The target is cytochrome c5 from Legionella jordanis, and the binder is a nanobody, with each chain numbered sequentially rather than by an antibody scheme.

Target sequence: MHLRILPLIIGSVLAYTTSAATHHPQEFLKNIQGSKNEGEQIVQHFCSNCHAEQPMIVIGAPRMNQKEDWEPRIKNGVSVVMQHTIEGVGAMPPRGGCFECSDQQLILAIIAMLPKEFKESFSTALEKSNSK

Starting nanobody: EVQLVESGGGLVQAGGSLRLSCAASGRTSSTFYMGWFRQAPGKERTFVARINIVLGRTYYADSVKGRFTISRDNAKNTVYLQMNSLKPEDTAIYYCAAKLIMRPSGEFDYWGQGTQVTVSS

Folding the sequences together gives this model.
Amino acid sequence: MHLRILPLIIGSVLAYTTSAATHHPQEFLKNIQGSKNEGEQIVQHFCSNCHAEQPMIVIGAPRMNQKEDWEPRIKNGVSVVMQHTIEGVGAMPPRGGCFECSDQQLILAIIAMLPKEFKESFSTALEKSNSK
Amino acid sequence: EVQLVESGGGLVQAGGSLRLSCAASGRTSSTFYMGWFRQAPGKERTFVARINIVLGRTYYADSVKGRFTISRDNAKNTVYLQMNSLKPEDTAIYYCAAKLIMRPSGEFDYWGQGTQVTVSS
């Protein structure tokens, strides 16, 4: 007889704004500044098409974590690696195409791509090249 | 050009604590080291502490190890010097300094105006 079940439509659409639609490169880089994985995020966002372990673009770029790819570049010295990153070399554009990245962020990206066994020695050599 | 502004200096009794701040502004995107030096009256300026703002590594003069801690907030382009267990011999003008990356010079490239720290017994 009498039971009206009114469905209470509590339609709170909490719209989670996805970051992809509102982010610019400068905003993304500012938001990640200081995070533990800042270098890895820069690589993922700007570098991985050529530098990933399985790159989408195969042009002979040193692949992330691949000792045989990185060892010849490291052997040329940290100053050469930095110069090639900032100025470009061959098919690699200046700054890896990240003109919005700071020099600090480019260093973090390089370190994130290095094989584990080269990270500390690269960091130490970079400090030596910047001090007396 | 990088501009460096120190704050937090003052008068404190021996055994006390102070926290210095150094805010960097201008073209800070190439800064590699920030650090602190001090100059006591009639003496040469000496190294206190530095931090690699990219790598987070810290370096201290022997006279301050265990008492002073340098830290950073990269989002604010600021470094801090926490000074604990202060002694009268810590009395000096404290200068913030910054060193750029890219080409080595061995010396710090930019300097602040200094802030006075006075430790009374």

All structures here are modeled, and the effects on binding are estimates that no experiment has tested.

The nanobody sits on a mostly helical surface. CDR1 hydrogen-bonds to target D103 and Q104 and lays its F32 against target L126, E127 and N130. CDR2 covers target I107 and L108 and surrounds E127 with polar groups, while CDR3 reaches target D103, I107, N130 and K132. This is the first working design. Every swap is made in the nanobody, and each new design is compared with the working design, the best so far.

Problem: S29 in CDR1 rests on target S102 and makes backbone hydrogen bonds with D103 and Q104. I101 in CDR3 lies against target D103 and I107. What follows from S29F with I101D?

Solution: Predicted affinity falls sharply, and no reliable pose emerges. The ring may crowd CDR1, or the aspartate may sit badly between an acid and a hydrophobic side chain.

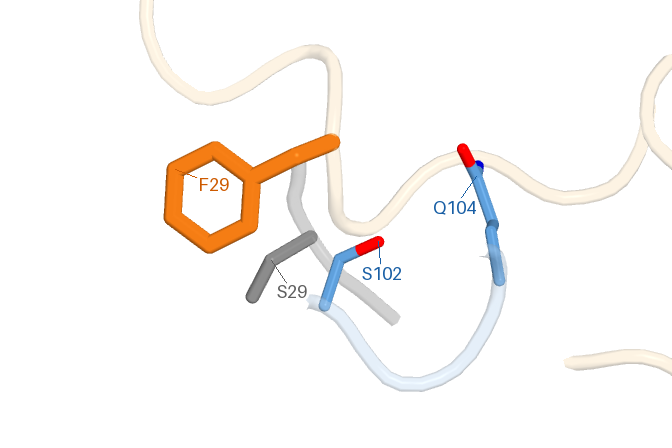
S29F near target S102 and Q104, with the old side chain gray, the new one orange and target residues blue. Throughout, dashed lines are the polar contacts of just the one model drawn; the description keeps to bonds found in a majority of the models.

Problem: S29 holds the stretch from target S102 to Q104, and nearby T31 makes a backbone hydrogen bond to Q104. How does S29Y with T31D fare?

Solution: The pair is predicted to destabilize the complex severely, leaving its pose uncertain. A bulky ring or a new negative charge near target D103 could be responsible.

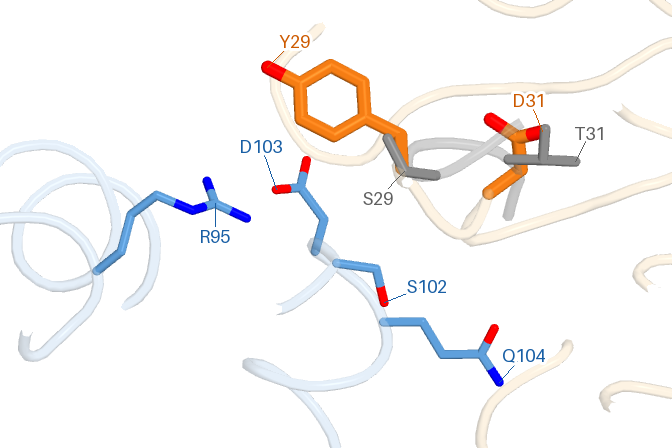
S29Y and T31D with target R95, S102, D103 and Q104.

Problem: R57 in CDR2 forms salt bridges with target E120 and E127 and hydrogen-bonds to T124. G106 in CDR3 only grazes target N130, S131 and K132. What do R57S and G106L do?

Solution: They are predicted to diminish binding. S57 hydrogen-bonds to target E127 and L106 meets K132, but the salt bridges go, along with some contact of nanobody Y33 and Y59 with E127. Serine may be too short to cover this helix.

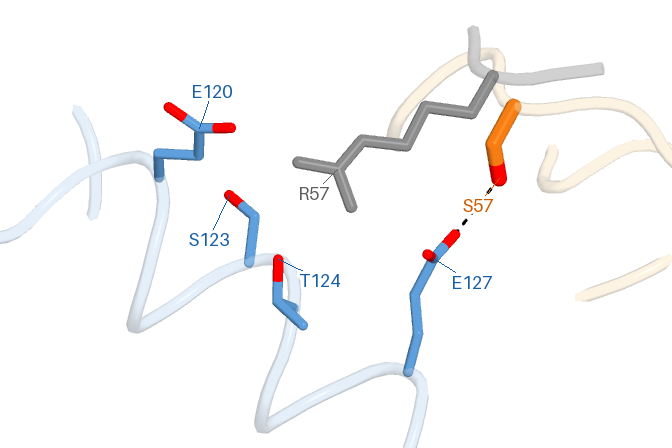
R57S with target E120, S123, T124 and E127.

Problem: Y59 in CDR2 hydrogen-bonds to target E127, while G106 skims the target's tail. What about Y59E with G106R?

Solution: Predicted affinity is about unchanged, and the working design stays. E59 makes no lasting contact and R106 hardly reaches target K132, suggesting that both positions are peripheral.

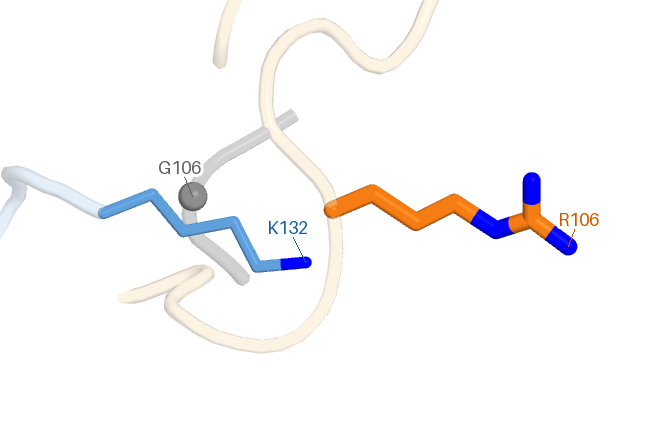
G106R near target K132, with the old binder overlaid on the new pose.

Problem: F32 in CDR1 presses against target L126, E127 and N130, and G106 has only glancing contacts. What is the effect of F32K with G106H?

Solution: Predicted affinity drops steeply, with no dependable pose. Since arginine seemed tolerated at 106, the likelier cause is replacing a well-packed ring with a charged chain.

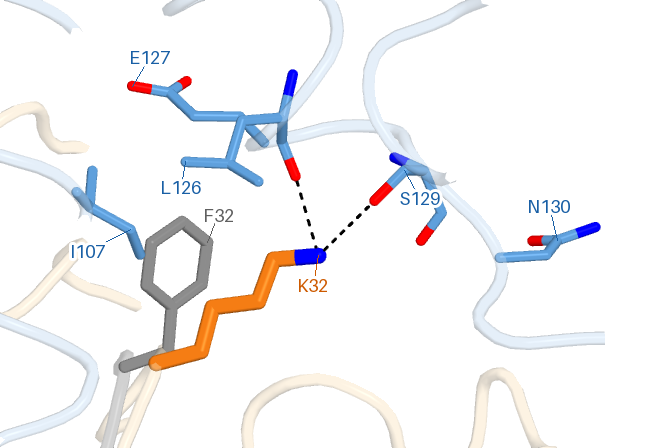
F32K among target I107, L126, E127, S129 and N130.

Problem: F32 covers target L126, E127 and N130, and R57 pairs with target E120 and E127. What happens with F32V and R57Y?

Solution: This design is predicted to diminish binding greatly, and its placement is unclear. Valine may be too small to replace the ring, though the lost salt bridges could also matter.

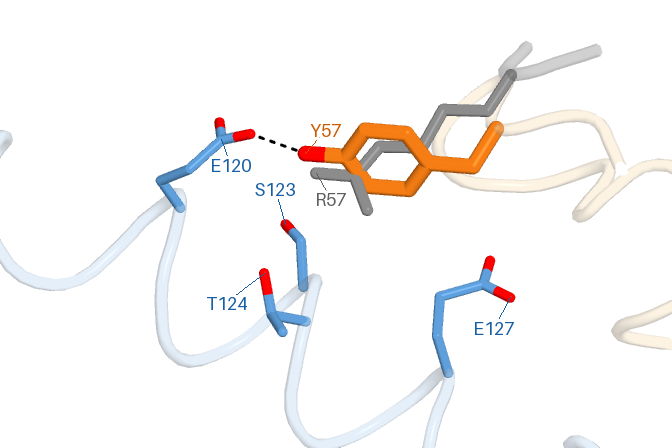
R57Y with target E120, S123, T124 and E127.

Problem: Nanobody E107 in CDR3 forms a salt bridge with target K132, and R57 bridges to target E120 and E127. How does R57Y fare alongside E107I?

Solution: Predicted affinity rises, and both swaps enter the working design. Y57 lies against target S123 and E127 and hydrogen-bonds to T124, while nanobody Y33 gains contacts with the E127 backbone, N130 and S131. The new isoleucine has no steady partner. Broader coverage of the helix may outweigh the lost salt bridges, although neither swap is isolated. Tyrosine is evidently acceptable at 57, which points to F32V as the previous design's trouble.

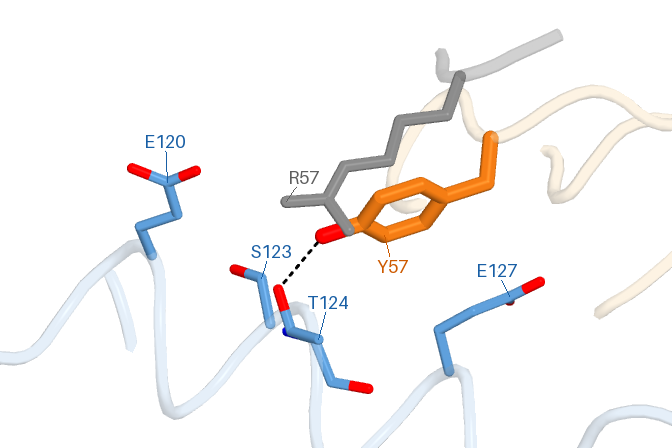
R57Y beside target E120, S123, T124 and E127.

Problem: T28 in CDR1 makes a backbone hydrogen bond to target Q104, and S29 touches target S102 and bonds to the D103 backbone. What comes of T28Y with S29D?

Solution: The swaps are predicted to destabilize the complex. Both positions keep their contacts and nanobody Y59 regains target E127, so the contacts do not explain the loss. Repulsion between D29 and target D103 is one possibility.

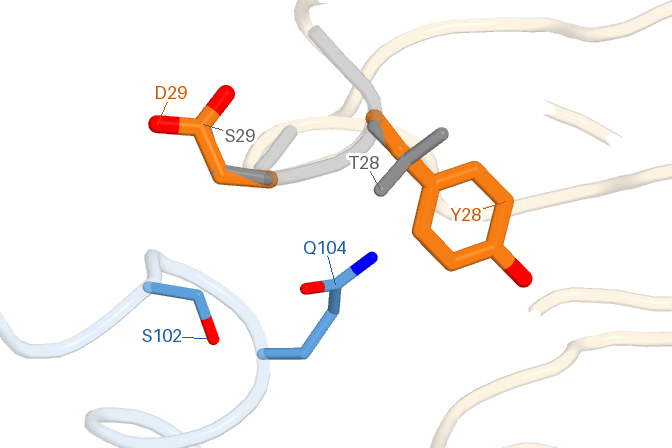
T28Y and S29D near target S102 and Q104.

Problem: N52 in CDR2 hydrogen-bonds to target E127, and Y57 engages target S123, T124 and E127. What do N52S and Y57R bring?

Solution: Predicted affinity falls a long way. R57 recovers its salt bridge to target E120, but S52 scarcely reaches E127, and nanobody Y33 loses its bond to target S131. The shortened side chain at 52 probably adds to any cost of giving up the ring.

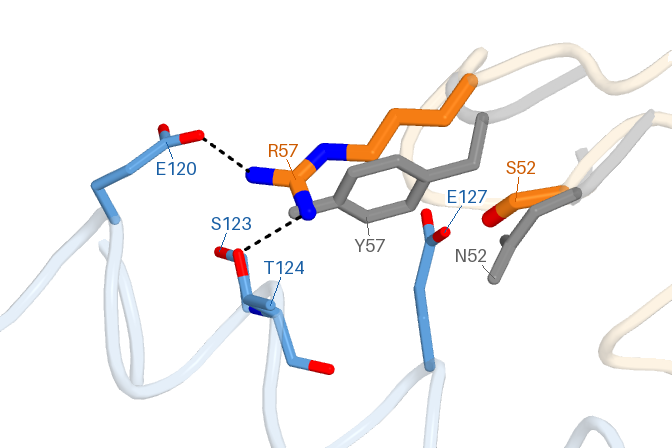
N52S and Y57R with target E120, S123, T124 and E127.

Problem: Y57 lies on target S123 and E127 and hydrogen-bonds to T124, while I101 now touches only target I107. What results from Y57F with I101F?

Solution: The pair is predicted to boost binding and becomes the working design. F57 keeps the packing without the bonds to T124, so the hydroxyl appears dispensable. F101 spreads across target M82, D103, I107, L126 and N130. Filling this partly hydrophobic patch is a plausible source of the gain, but the two swaps share the credit.

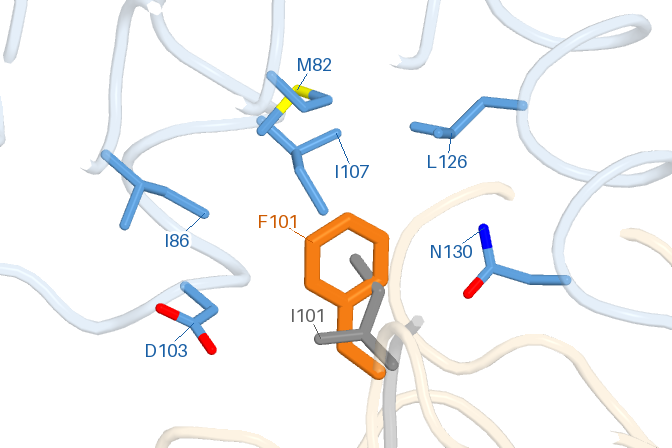
I101F among target M82, I86, D103, I107, L126 and N130.

Problem: T31 bonds through its backbone to target Q104, and F101 spans the patch around target M82, I107 and L126. What about T31V with F101I?

Solution: Predicted affinity holds roughly level, so the working design stands. V31 keeps the backbone bond, I101 touches only target I107, and nanobody S29 regains a bond to Q104. Either valine offsets a loss, or the ring at 101 adds less than its contacts suggest.

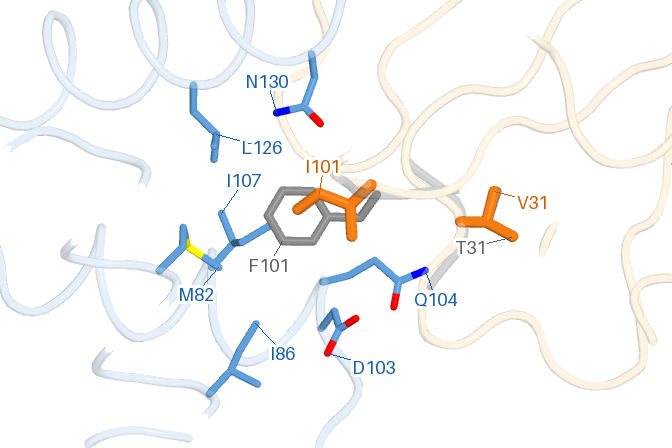
T31V and F101I with target M82, D103, Q104, I107 and L126.

Problem: S29 sits against target S102 and D103, and F101 covers the patch around target I107. How do S29F and F101D fare?

Solution: They are predicted to destabilize the complex strongly. D101 has no stable contact, F29 meets target Q33 and Q104 instead, and nanobody T28 and S30 lose their hydrogen bonds. CDR1 appears displaced and the hydrophobic patch left bare.

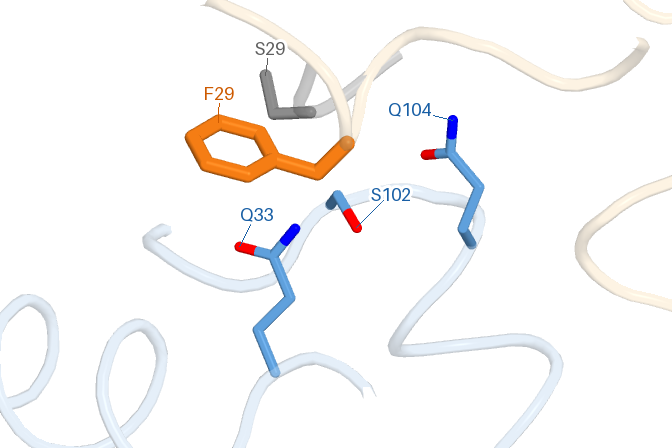
S29F with target Q33, S102 and Q104, the old binder overlaid on the new pose.

Problem: T31 has its backbone bond to target Q104, and F101 reaches from target M82 to N130. What follows from T31I with F101D?

Solution: Predicted affinity plunges. I31 keeps the bond, but D101 again finds no partner, and nanobody S29 slips off target S102 and D103. Aspartate at 101 has accompanied a large loss each time, probably because it puts charge by target I107 and near the acidic D103.

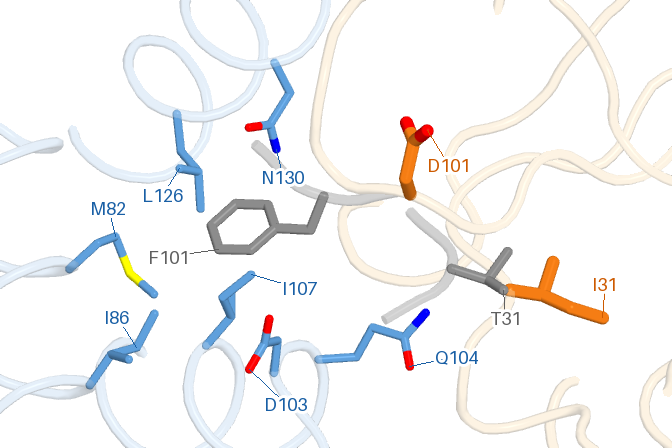
T31I and F101D with target M82, D103, Q104, I107 and L126.

Problem: Y33 in CDR1 packs against target E127, N130 and S131 and hydrogen-bonds to E127 and S131. F57 lies on target S123 and E127. What do Y33G and F57L do?

Solution: A large fall in affinity is predicted, and no pose can be trusted. Glycine removes a well-connected side chain and may loosen the loop, though the leucine could contribute too.

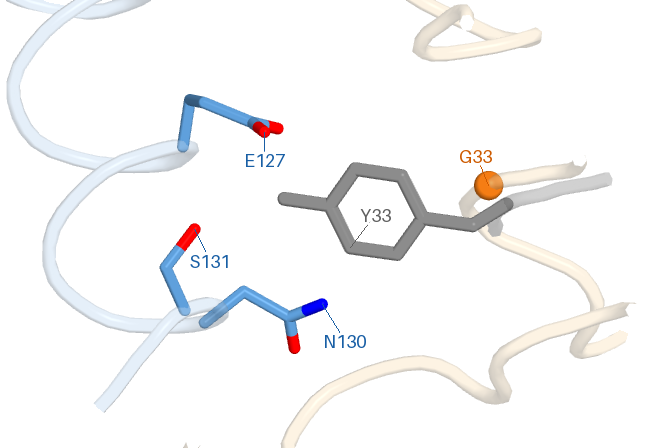
Y33G with target E127, N130 and S131.

Problem: L55 in CDR2 nestles against target S123 and L126, next to F57 on S123 and E127. What is the result of L55R with F57D?

Solution: The swaps are predicted to diminish binding severely, with the pose unresolved. Arginine may suit the nonpolar L126 poorly, and aspartate would face the acidic E120 and E127.

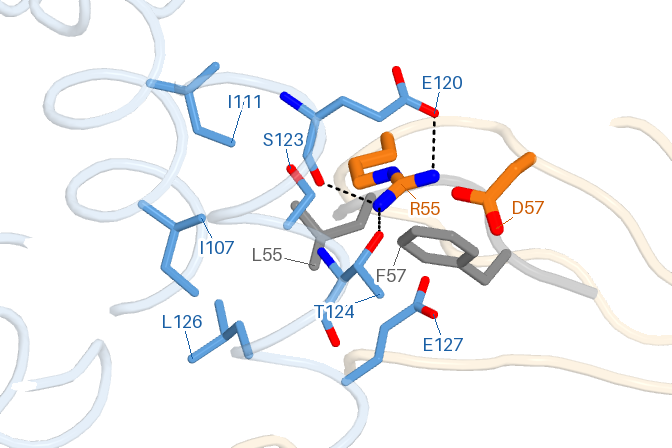
L55R and F57D with target I107, I111, E120, S123, L126 and E127.

The best design overall comes from Y57F with I101F. It differs from the start by R57F, I101F and E107I, has a confidently modeled interface, and is predicted to bind far more strongly.

Best sequence: EVQLVESGGGLVQAGGSLRLSCAASGRTSSTFYMGWFRQAPGKERTFVARINIVLGFTYYADSVKGRFTISRDNAKNTVYLQMNSLKPEDTAIYYCAAKLFMRPSGIFDYWGQGTQVTVSS

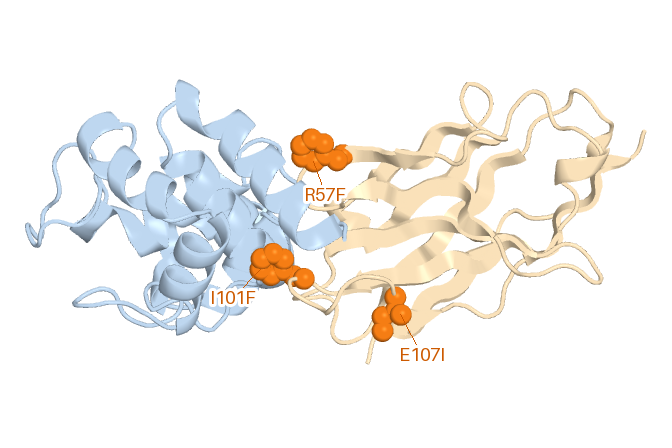
The whole final complex, with the target pale blue, the binder pale orange and side chains that differ from the start as orange spheres.

The predictions favor hydrophobic cover over target M82, I107, L108 and L126, supplied by nanobody F32, V54, L55 and a nonpolar residue at 101, where phenylalanine makes the broadest contact but isoleucine also serves. Along target S123 to S131, they favor an aromatic ring at nanobody 57 and retention of Y33, with nanobody R50 and N52 meeting the charge and hydrogen-bonding needs of target E127. At target S102 to Q104, they favor a small, neutral residue at nanobody 29 and intact CDR1 backbone bonds. Nanobody 59 and 106 look more permissive, and the salt bridge to target K132 seems expendable.

The predictions disfavor acids at nanobody 29, 57 and 101, bulky rings at 29, charge at 32 or 55, and smaller side chains at 32, 33 or 52. Because every swap came paired with another, these preferences remain inferences, best supported where a pattern repeats, as with aspartate at 101.